Side-chain changes in a minibinder against a bacterial Aha1-like domain

A lone tryptophan marks this binding site, which also takes in a helix rich in aromatic residues, several strand residues and some charged loops. The target is a bacterial Activator of Hsp90 ATPase homologue 1/2-like C-terminal domain-containing protein, and the binder was a 64-residue miniprotein. All structures and binding outcomes here came from computation, and none was measured.

Target sequence: MDGHPSFPDPVTKSIDIQAAPTTVWQALTDPVRMPAWMSEEPLEVVTDWAIGSPIVIRGVLHGRLRFENSGIVRVFEAGRALEYSHWSSLSRRALADAPENHVGIALRLHPSDHGTRLELYLSNLGHYAVYGHMNFYWEVTLAVLKRYCEAEAR

Starting binder: MKLIEITRKEMYSFLELVGFYYPSPFREVGYDPFYLTPDGKIYITEEAYKFLKKSAEEILDEEE

In silico complex, binder last:
């Protein structure tokens, strides 16, 4: 309707991180560490990683506009894989908070000769703005996560 | 065409604030206006930046 190009759904990405899988896993799952690589602005991450329980990520854009990303933990295999759903309050005008609009965010770790190979899967993107946000956010943020984990491993 | 470096915060503002408005401001500047480098830097044309920044500021003023 708005003339956007077609886009992939799901999106897959991978990155090689020169840090042990345990270091990468801790960065991905510790709510105290997650804000350091997820955002340049203050971020609050609330989760106990129990399957079926909430994961909520709260922040502020430009110190002015509060937002909340909410979801449910779908998969949690310690040290190997996690998945949670995602819906952002910023999309509320266009997309109702309903299952058909819940993005899937999945991460899998594989040990490698030089550390860890991390794979990301983004599913149920459905809307170009969601695709754009998720695709560009995660492309940049995986690079930040890599640097964060590699600095922690020293 | 002149490229300028922007922050991740600025990119998020464009994607999250502007991207859900209809008609999308991205129709005017292209739907893939960001040039991403392997080291995590973000570039955009000066023209696209000015348009998207103006759109984002108008939205922020309305949402507050």
């Amino acid at each position: 309707m708005d003339g956007h190009p077609s886009f992939p759904d799901p999106v897959t990405k991978s990155i090689d991180i020169q840090a042990a899988p345990t270091t990468v896993w801790q960065a991905l799952t510790d709510p105290v560490r997650m804000p350091a690589w997820m955002s340049e602005e203050p971020l609050e991450v609330v989760t106990d990683w129990a399957i079926g329980s909430p994961i909520v990520i709260r922040g502020v854009l430009h110190g002015r506009l509060r937002f909340e990303n909410s979801g449910i933990v779908r998969v949690f295999e310690a040290g190997r894989a996690l998945e949670y759903s995602h819906w952002s309050s910023l999309s509320r005008r266009a997309l109702a908070d309903a299952p058909e609009n819940h993005v899937g965010i999945a991460l899998r770790l594989h040990p490698s000769d030089h550390g860890t190979r991390l794979e990301l899967y983004l599913s149920n993107l459905g809307h170009y703005a969601v695709y754009g946000h998720m695709n560009f956010y995660w492309e940049v943020t995986l690079a930040v996560l890599k640097r964060y984990c590699e600095a922690e491993a020293r | 065409m002149k490229l300028i470096e922007i922050t991740r915060k600025e990119m998020y503002s464009f994607l999250e604030l502007v991207g859900f408005y209809y008609p999308s401001p991205f129709r005017e500047v292209g739907y893939d206006p960001f040039y991403l480098t392997p080291d995590g830097k973000i570039y955009i044309t000066e023209e696209a930046y000015k348009f998207l920044k103006k759109s984002a500021e108008e939205i922020l003023d309305e949402e507050e």

At the start, the binder's first helix lay across the site, reaching from the target's Trp37 past Phe136 and His133 to Leu95. Its third helix met the target's Arg64 and Leu65. Every change was made in the binder and compared with the current lead, initially the starting design.

Trial 1. Tyr22Glu left predicted affinity about the same, and the starting design remained the current lead. The loop tyrosine had rested against the target's Met1 and Asp2, whereas glutamate found no lasting partner. Chain ends are often mobile, so that contact was probably worth little.

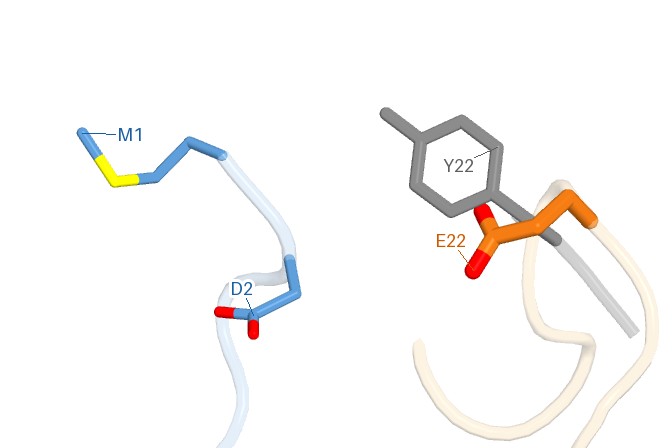
Tyr22Glu near the target's Met1 and Asp2, with the old side chain gray, the new one orange and target residues blue. The close-ups each come from a single predicted structure, whose polar contacts are dashed; the text goes by what most predictions agree on, which may be fewer bonds.

Trial 2. Phe26Tyr had a neutral predicted effect and was not kept. Neither ring, on the binder's second helix, made steady contact with the target, so the added hydroxyl apparently had nothing to offer the interface.

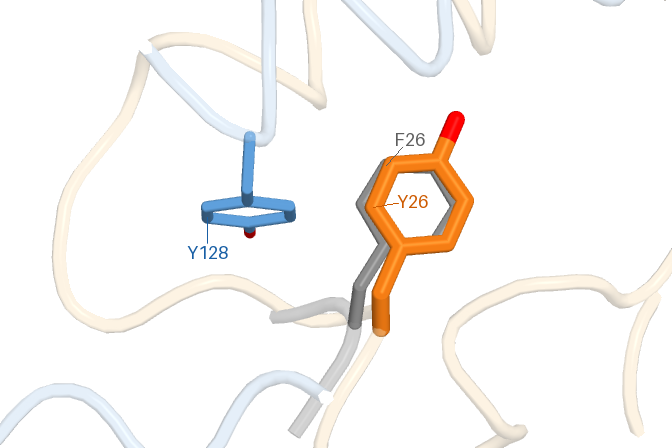
Phe26Tyr with the target's Tyr128.

Trial 3. Glu16Leu was expected to neither help nor hurt, and was set aside. In the first helix, glutamate had packed against the target's Leu90 and His133, while leucine kept only Leu90. A better hydrophobic match may have offset the lost histidine contact.

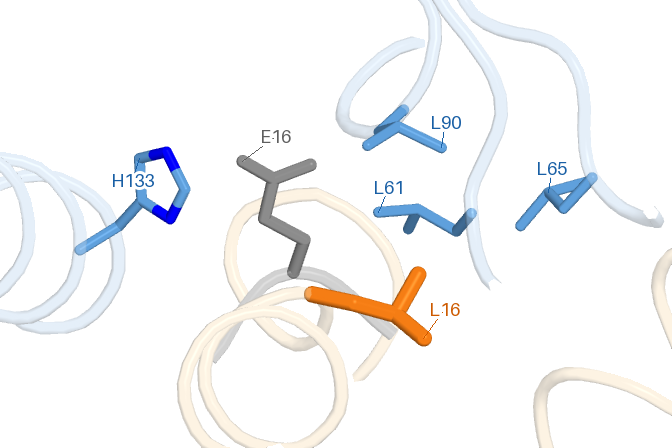
Glu16Leu among the target's Leu61, Leu65, Leu90 and His133.

Trial 4. With Lys9Ser + Glu63Leu, predicted affinity rose sharply, and this design became the current lead. Serine gave up the lysine's salt bridge to the target's Glu41 and only grazed that loop. On the third helix, leucine traded salt bridges with the target's Arg92 and Arg93 for packing against its Leu65. The binder's Thr7 and Met11 also gained contacts with the target's Glu40 and Tyr137, respectively. Exposed salt bridges often yield little because they compete with water, so hydrophobic packing may have been the better bargain, but neither change was tested alone.

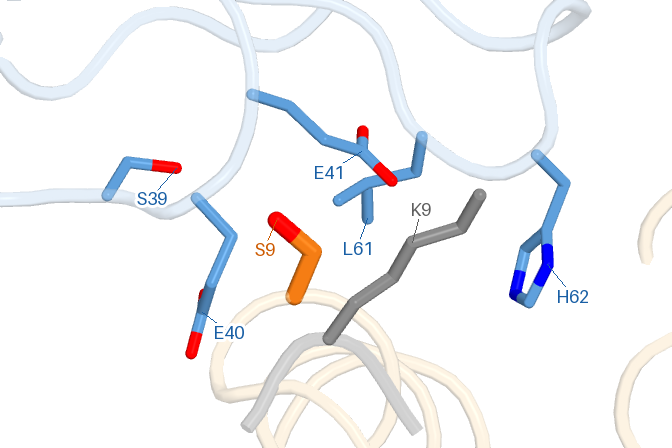
Lys9Ser beside the target's Ser39, Glu40, Glu41, Leu61 and His62.

Trial 5. Ser13Lys was predicted to diminish binding and was dropped. The small first-helix serine had sat against the target's His62 and hydrogen-bonded to it; lysine merely brushed His62 and Leu61. A long side chain probably could not place its polar end so close to the helix. The binder's Asp61 also lost its salt bridge to the target's Arg64.

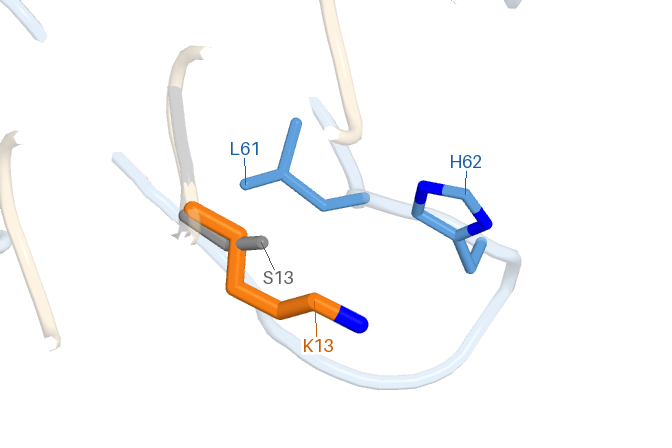
Ser13Lys next to the target's Leu61 and His62.

Trial 6. For Phe51Ile the predicted effect was positive, making this the current lead. Neither side chain, in the third helix, had steady contact with the target. Elsewhere, the binder's Glu16 gained a hydrogen bond to the target's Ser91 and packing on Val130, and the binder's Lys53 hydrogen-bonded to the target's His62. The smaller residue may have let the helices settle differently, though the contacts did not establish a cause.

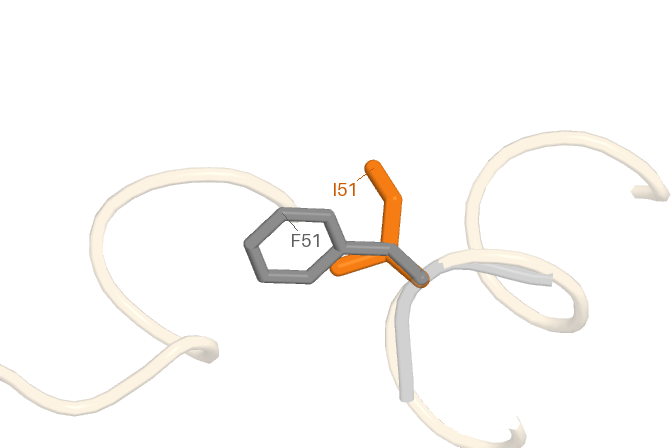
Phe51Ile, with no target residue close enough to be drawn.

Trial 7. Predicted affinity was lower with Leu36Met + Lys41Gln, so neither strand change was carried forward. Methionine touched the same target residues as leucine (Phe136, Glu139 and Val140), and glutamine lost only the lysine's faint contact with the target's Val140. Those local differences explained little. Methionine's flexibility or the lost positive charge could have mattered.

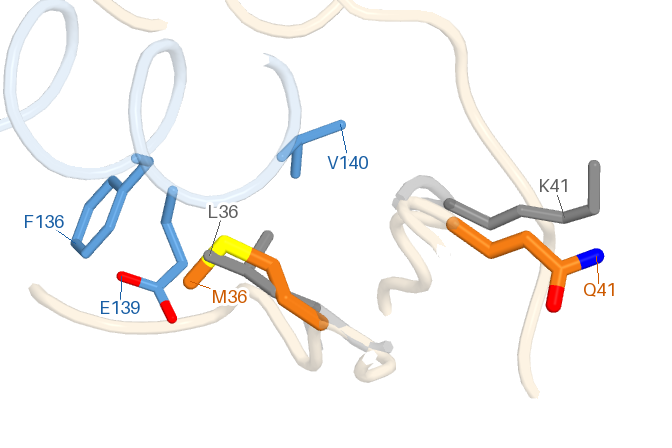
Leu36Met + Lys41Gln by the target's Phe136, Glu139 and Val140.

Trial 8. Glu10Gln made no real difference to predicted affinity, and the current lead stood. This first-helix glutamine packed on the target's His62, which glutamate had only skimmed, but the binder's Lys53 lost its hydrogen bond to that histidine. The charge at position 10 seemed dispensable.

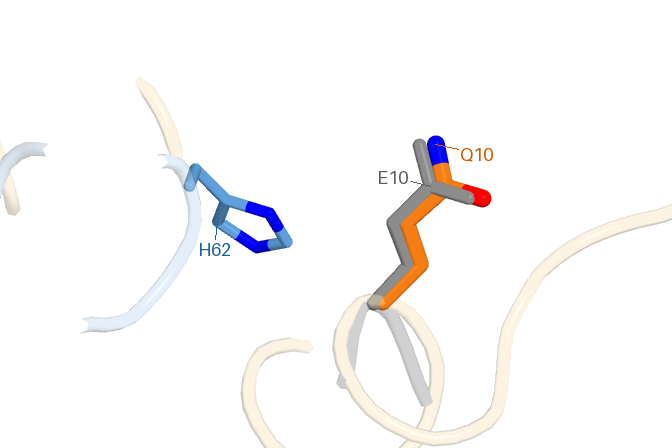
Glu10Gln beside the target's His62.

Trial 9. Arg8Lys + Tyr21Ile was expected to hurt badly and was discarded. Arginine, early in the first helix, had hydrogen-bonded to the backbone of the target's Trp37 and Met38 and to Thr141, formed a salt bridge with Glu40, and packed on Ser39, Tyr137 and Val140. Lysine kept much of this but lost the salt bridge and the Ser39 contact. Position 21 had no steady target contact with either residue. Arginine's broad, flat guanidinium group may have bridged these partners better than an amine could, although the second change prevented assigning the loss.

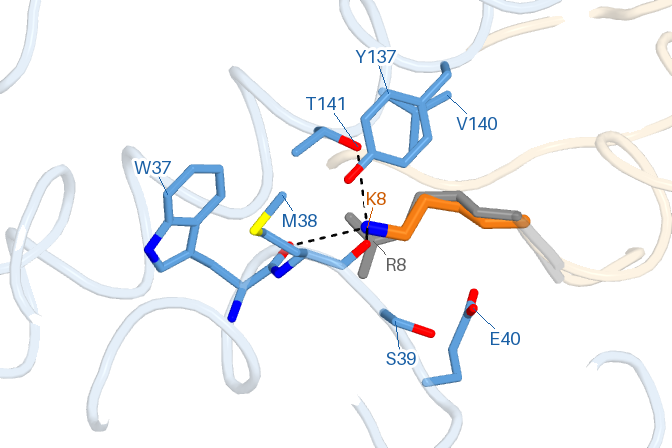
Arg8Lys among the target's Trp37, Met38, Glu40, Tyr137, Val140 and Thr141.

Trial 10. With Arg8Asn alone, predicted affinity fell steeply, and arginine stayed. Asparagine retained a backbone hydrogen bond with the target's Glu40 and packing on Tyr137, but lost the salt bridge and the bonds to Trp37, Met38 and Thr141. This trial isolated position 8, and suggested that a short, neutral side chain lacked the reach and charge suited to it.

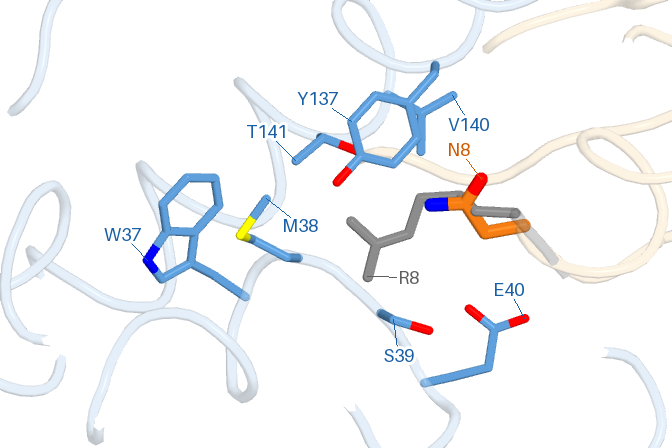
Arg8Asn with the target's Trp37, Met38, Glu40, Tyr137 and Thr141.

Trial 11. The predicted effect of Leu60Lys was strongly negative, and it was not adopted. The third-helix leucine had packed against the target's His62, Arg64 and Leu65. Lysine still touched Leu65 but brought its positive charge close to Arg64. Repulsion on top of poorer packing was the likely reason.

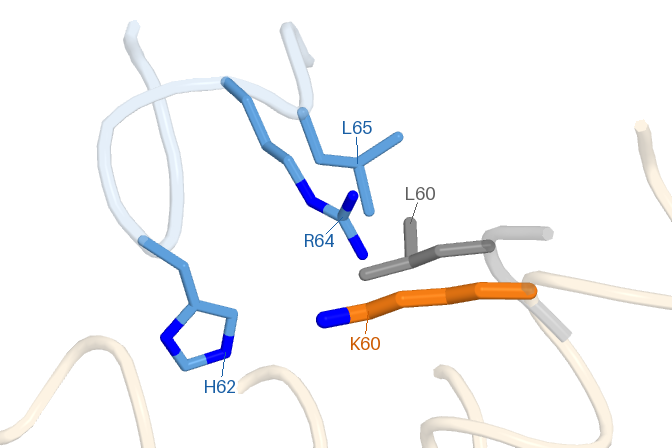
Leu60Lys facing the target's His62, Arg64 and Leu65.

Trial 12. Phe20Ile was predicted to boost binding and gave the next current lead. At the far end of the first helix, isoleucine kept the ring's contacts with the target's Ser91, Leu95, His127 and Ala129, but released Ala94. The binder's neighbouring Tyr21 now packed on the target's Arg93 and Ala94. The more compact hydrophobic residue may have made room for that tyrosine to engage.

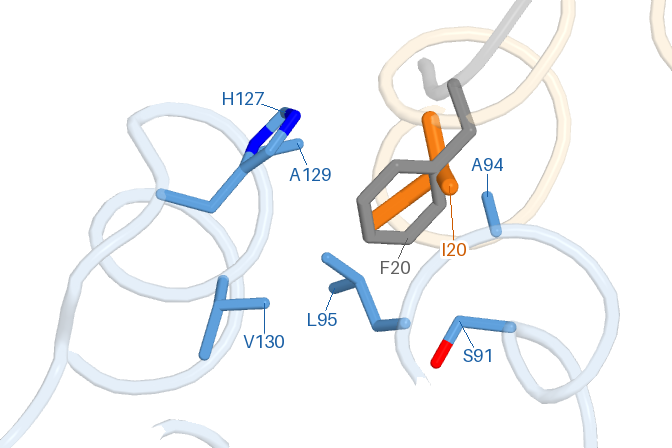
Phe20Ile among the target's Ser91, Ala94, Leu95, His127 and Ala129.

Trial 13. Predicted affinity held roughly level with Tyr12Glu, which was not retained. In the middle of the first helix, tyrosine had packed on the target's Phe67, Ser88, Leu90 and His133 and hydrogen-bonded to Asn69 and Ser88. Glutamate instead hydrogen-bonded to His133 and lay against Tyr137, while the binder's Ser9 gained bonds to the target's Glu40. These may have compensated for the ring's extensive contacts.

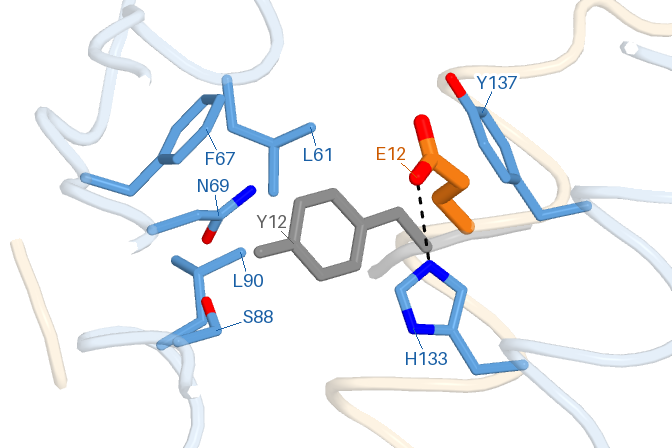
Tyr12Glu with the target's Phe67, Asn69, Ser88, Leu90, His133 and Tyr137.

Trial 14. Arg8Leu + Glu16Asp left predicted affinity far lower and was rejected. The binder shifted on the target. Leucine packed on the target's Glu40 and Val144 but made none of arginine's polar bonds, and the shorter aspartate lost the hydrogen bond to the target's His133, touching Leu61 instead. Given trial 10, removing arginine was a plausible cause, though aspartate, a poor helix former, could have contributed.

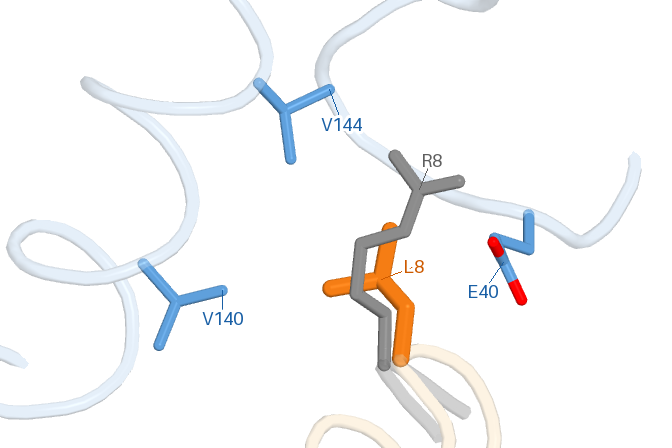
Arg8Leu near the target's Glu40, Val140 and Val144, with the old binder laid onto the new pose.

Trial 15. Glu16Leu, now made in the current lead, again left predicted affinity essentially unchanged and was not kept. Leucine exchanged a hydrogen bond with the target's His133 for packing across Leu90, Val130 and His133. As in trial 3, polar and hydrophobic contacts seemed about equally useful here.

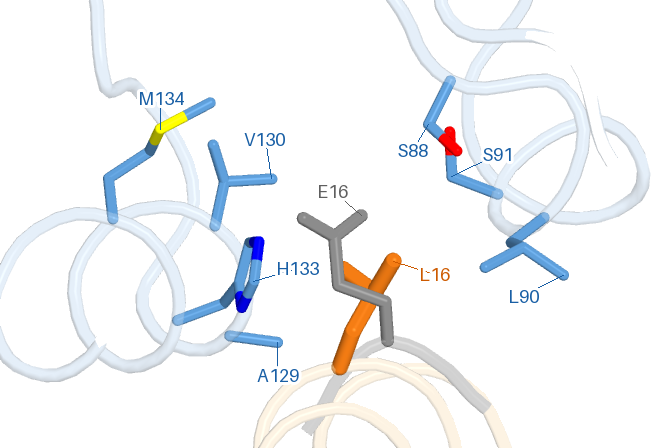
Glu16Leu among the target's Leu90, Ser91, Val130 and His133.

Trial 16. Arg8Gln + Tyr12Gln was expected to hurt, and the current lead stayed. Gln8 kept the hydrogen bond to the target's Thr141 but lost the Glu40 salt bridge and the bonds to the Trp37 and Met38 backbone. Gln12 packed on the target's Leu61, Leu90 and His133 without tyrosine's hydrogen bonds. The predicted loss was milder than with Arg8Lys + Tyr21Ile, which had kept those backbone bonds, so they alone could not explain arginine's advantage.

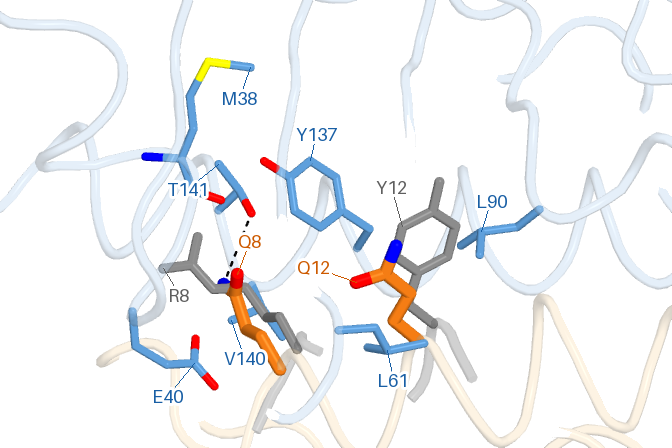
Arg8Gln + Tyr12Gln with the target's Met38, Glu40, Leu61, Leu90, Tyr137 and Thr141.

The best design overall came from trial 12 and carried Lys9Ser + Phe20Ile + Phe51Ile + Glu63Leu. Its predicted affinity was much higher than that of the starting binder, and its interface was modelled with confidence.

Final binder: MKLIEITRSEMYSFLELVGIYYPSPFREVGYDPFYLTPDGKIYITEEAYKILKKSAEEILDELE

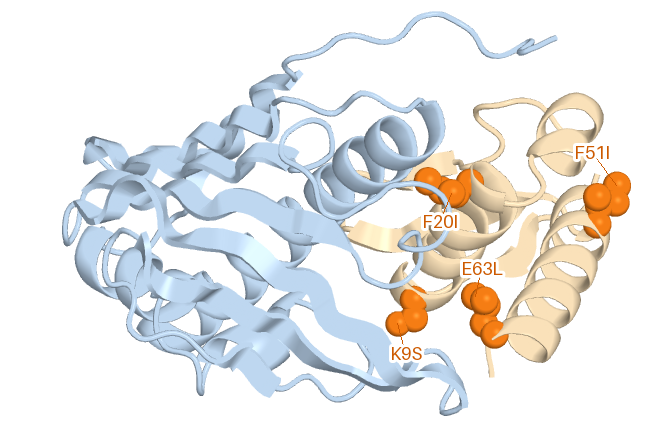
The final complex, with the target pale blue, the binder pale orange and side chains that differ from the start shown as orange spheres.

For this target, the predictions favored arginine at binder position 8, reaching the target's Trp37 and Met38 backbone, Glu40 and Thr141. Every design without it, even one with lysine, had lower predicted affinity, though only asparagine was tested alone. They also favored leucine at binder position 60 against the target's Arg64 and Leu65, a small hydrogen-bonding serine at 13 beside the target's His62, and isoleucine over phenylalanine both at 20, near the target's Leu95, and at 51, away from the interface. Ser9 and Leu63 were favored as a pair.

The binder's Met11, Phe34 and Leu36 covered the target's Phe136, although their individual worth was not tested. Binder positions 10, 12, 16, 22 and 26 tolerated the single changes tried. The predictions argued against a positive charge at 60, lysine at 13, and Leu36Met + Lys41Gln together, and gave no reason to preserve a surface salt bridge for its own sake.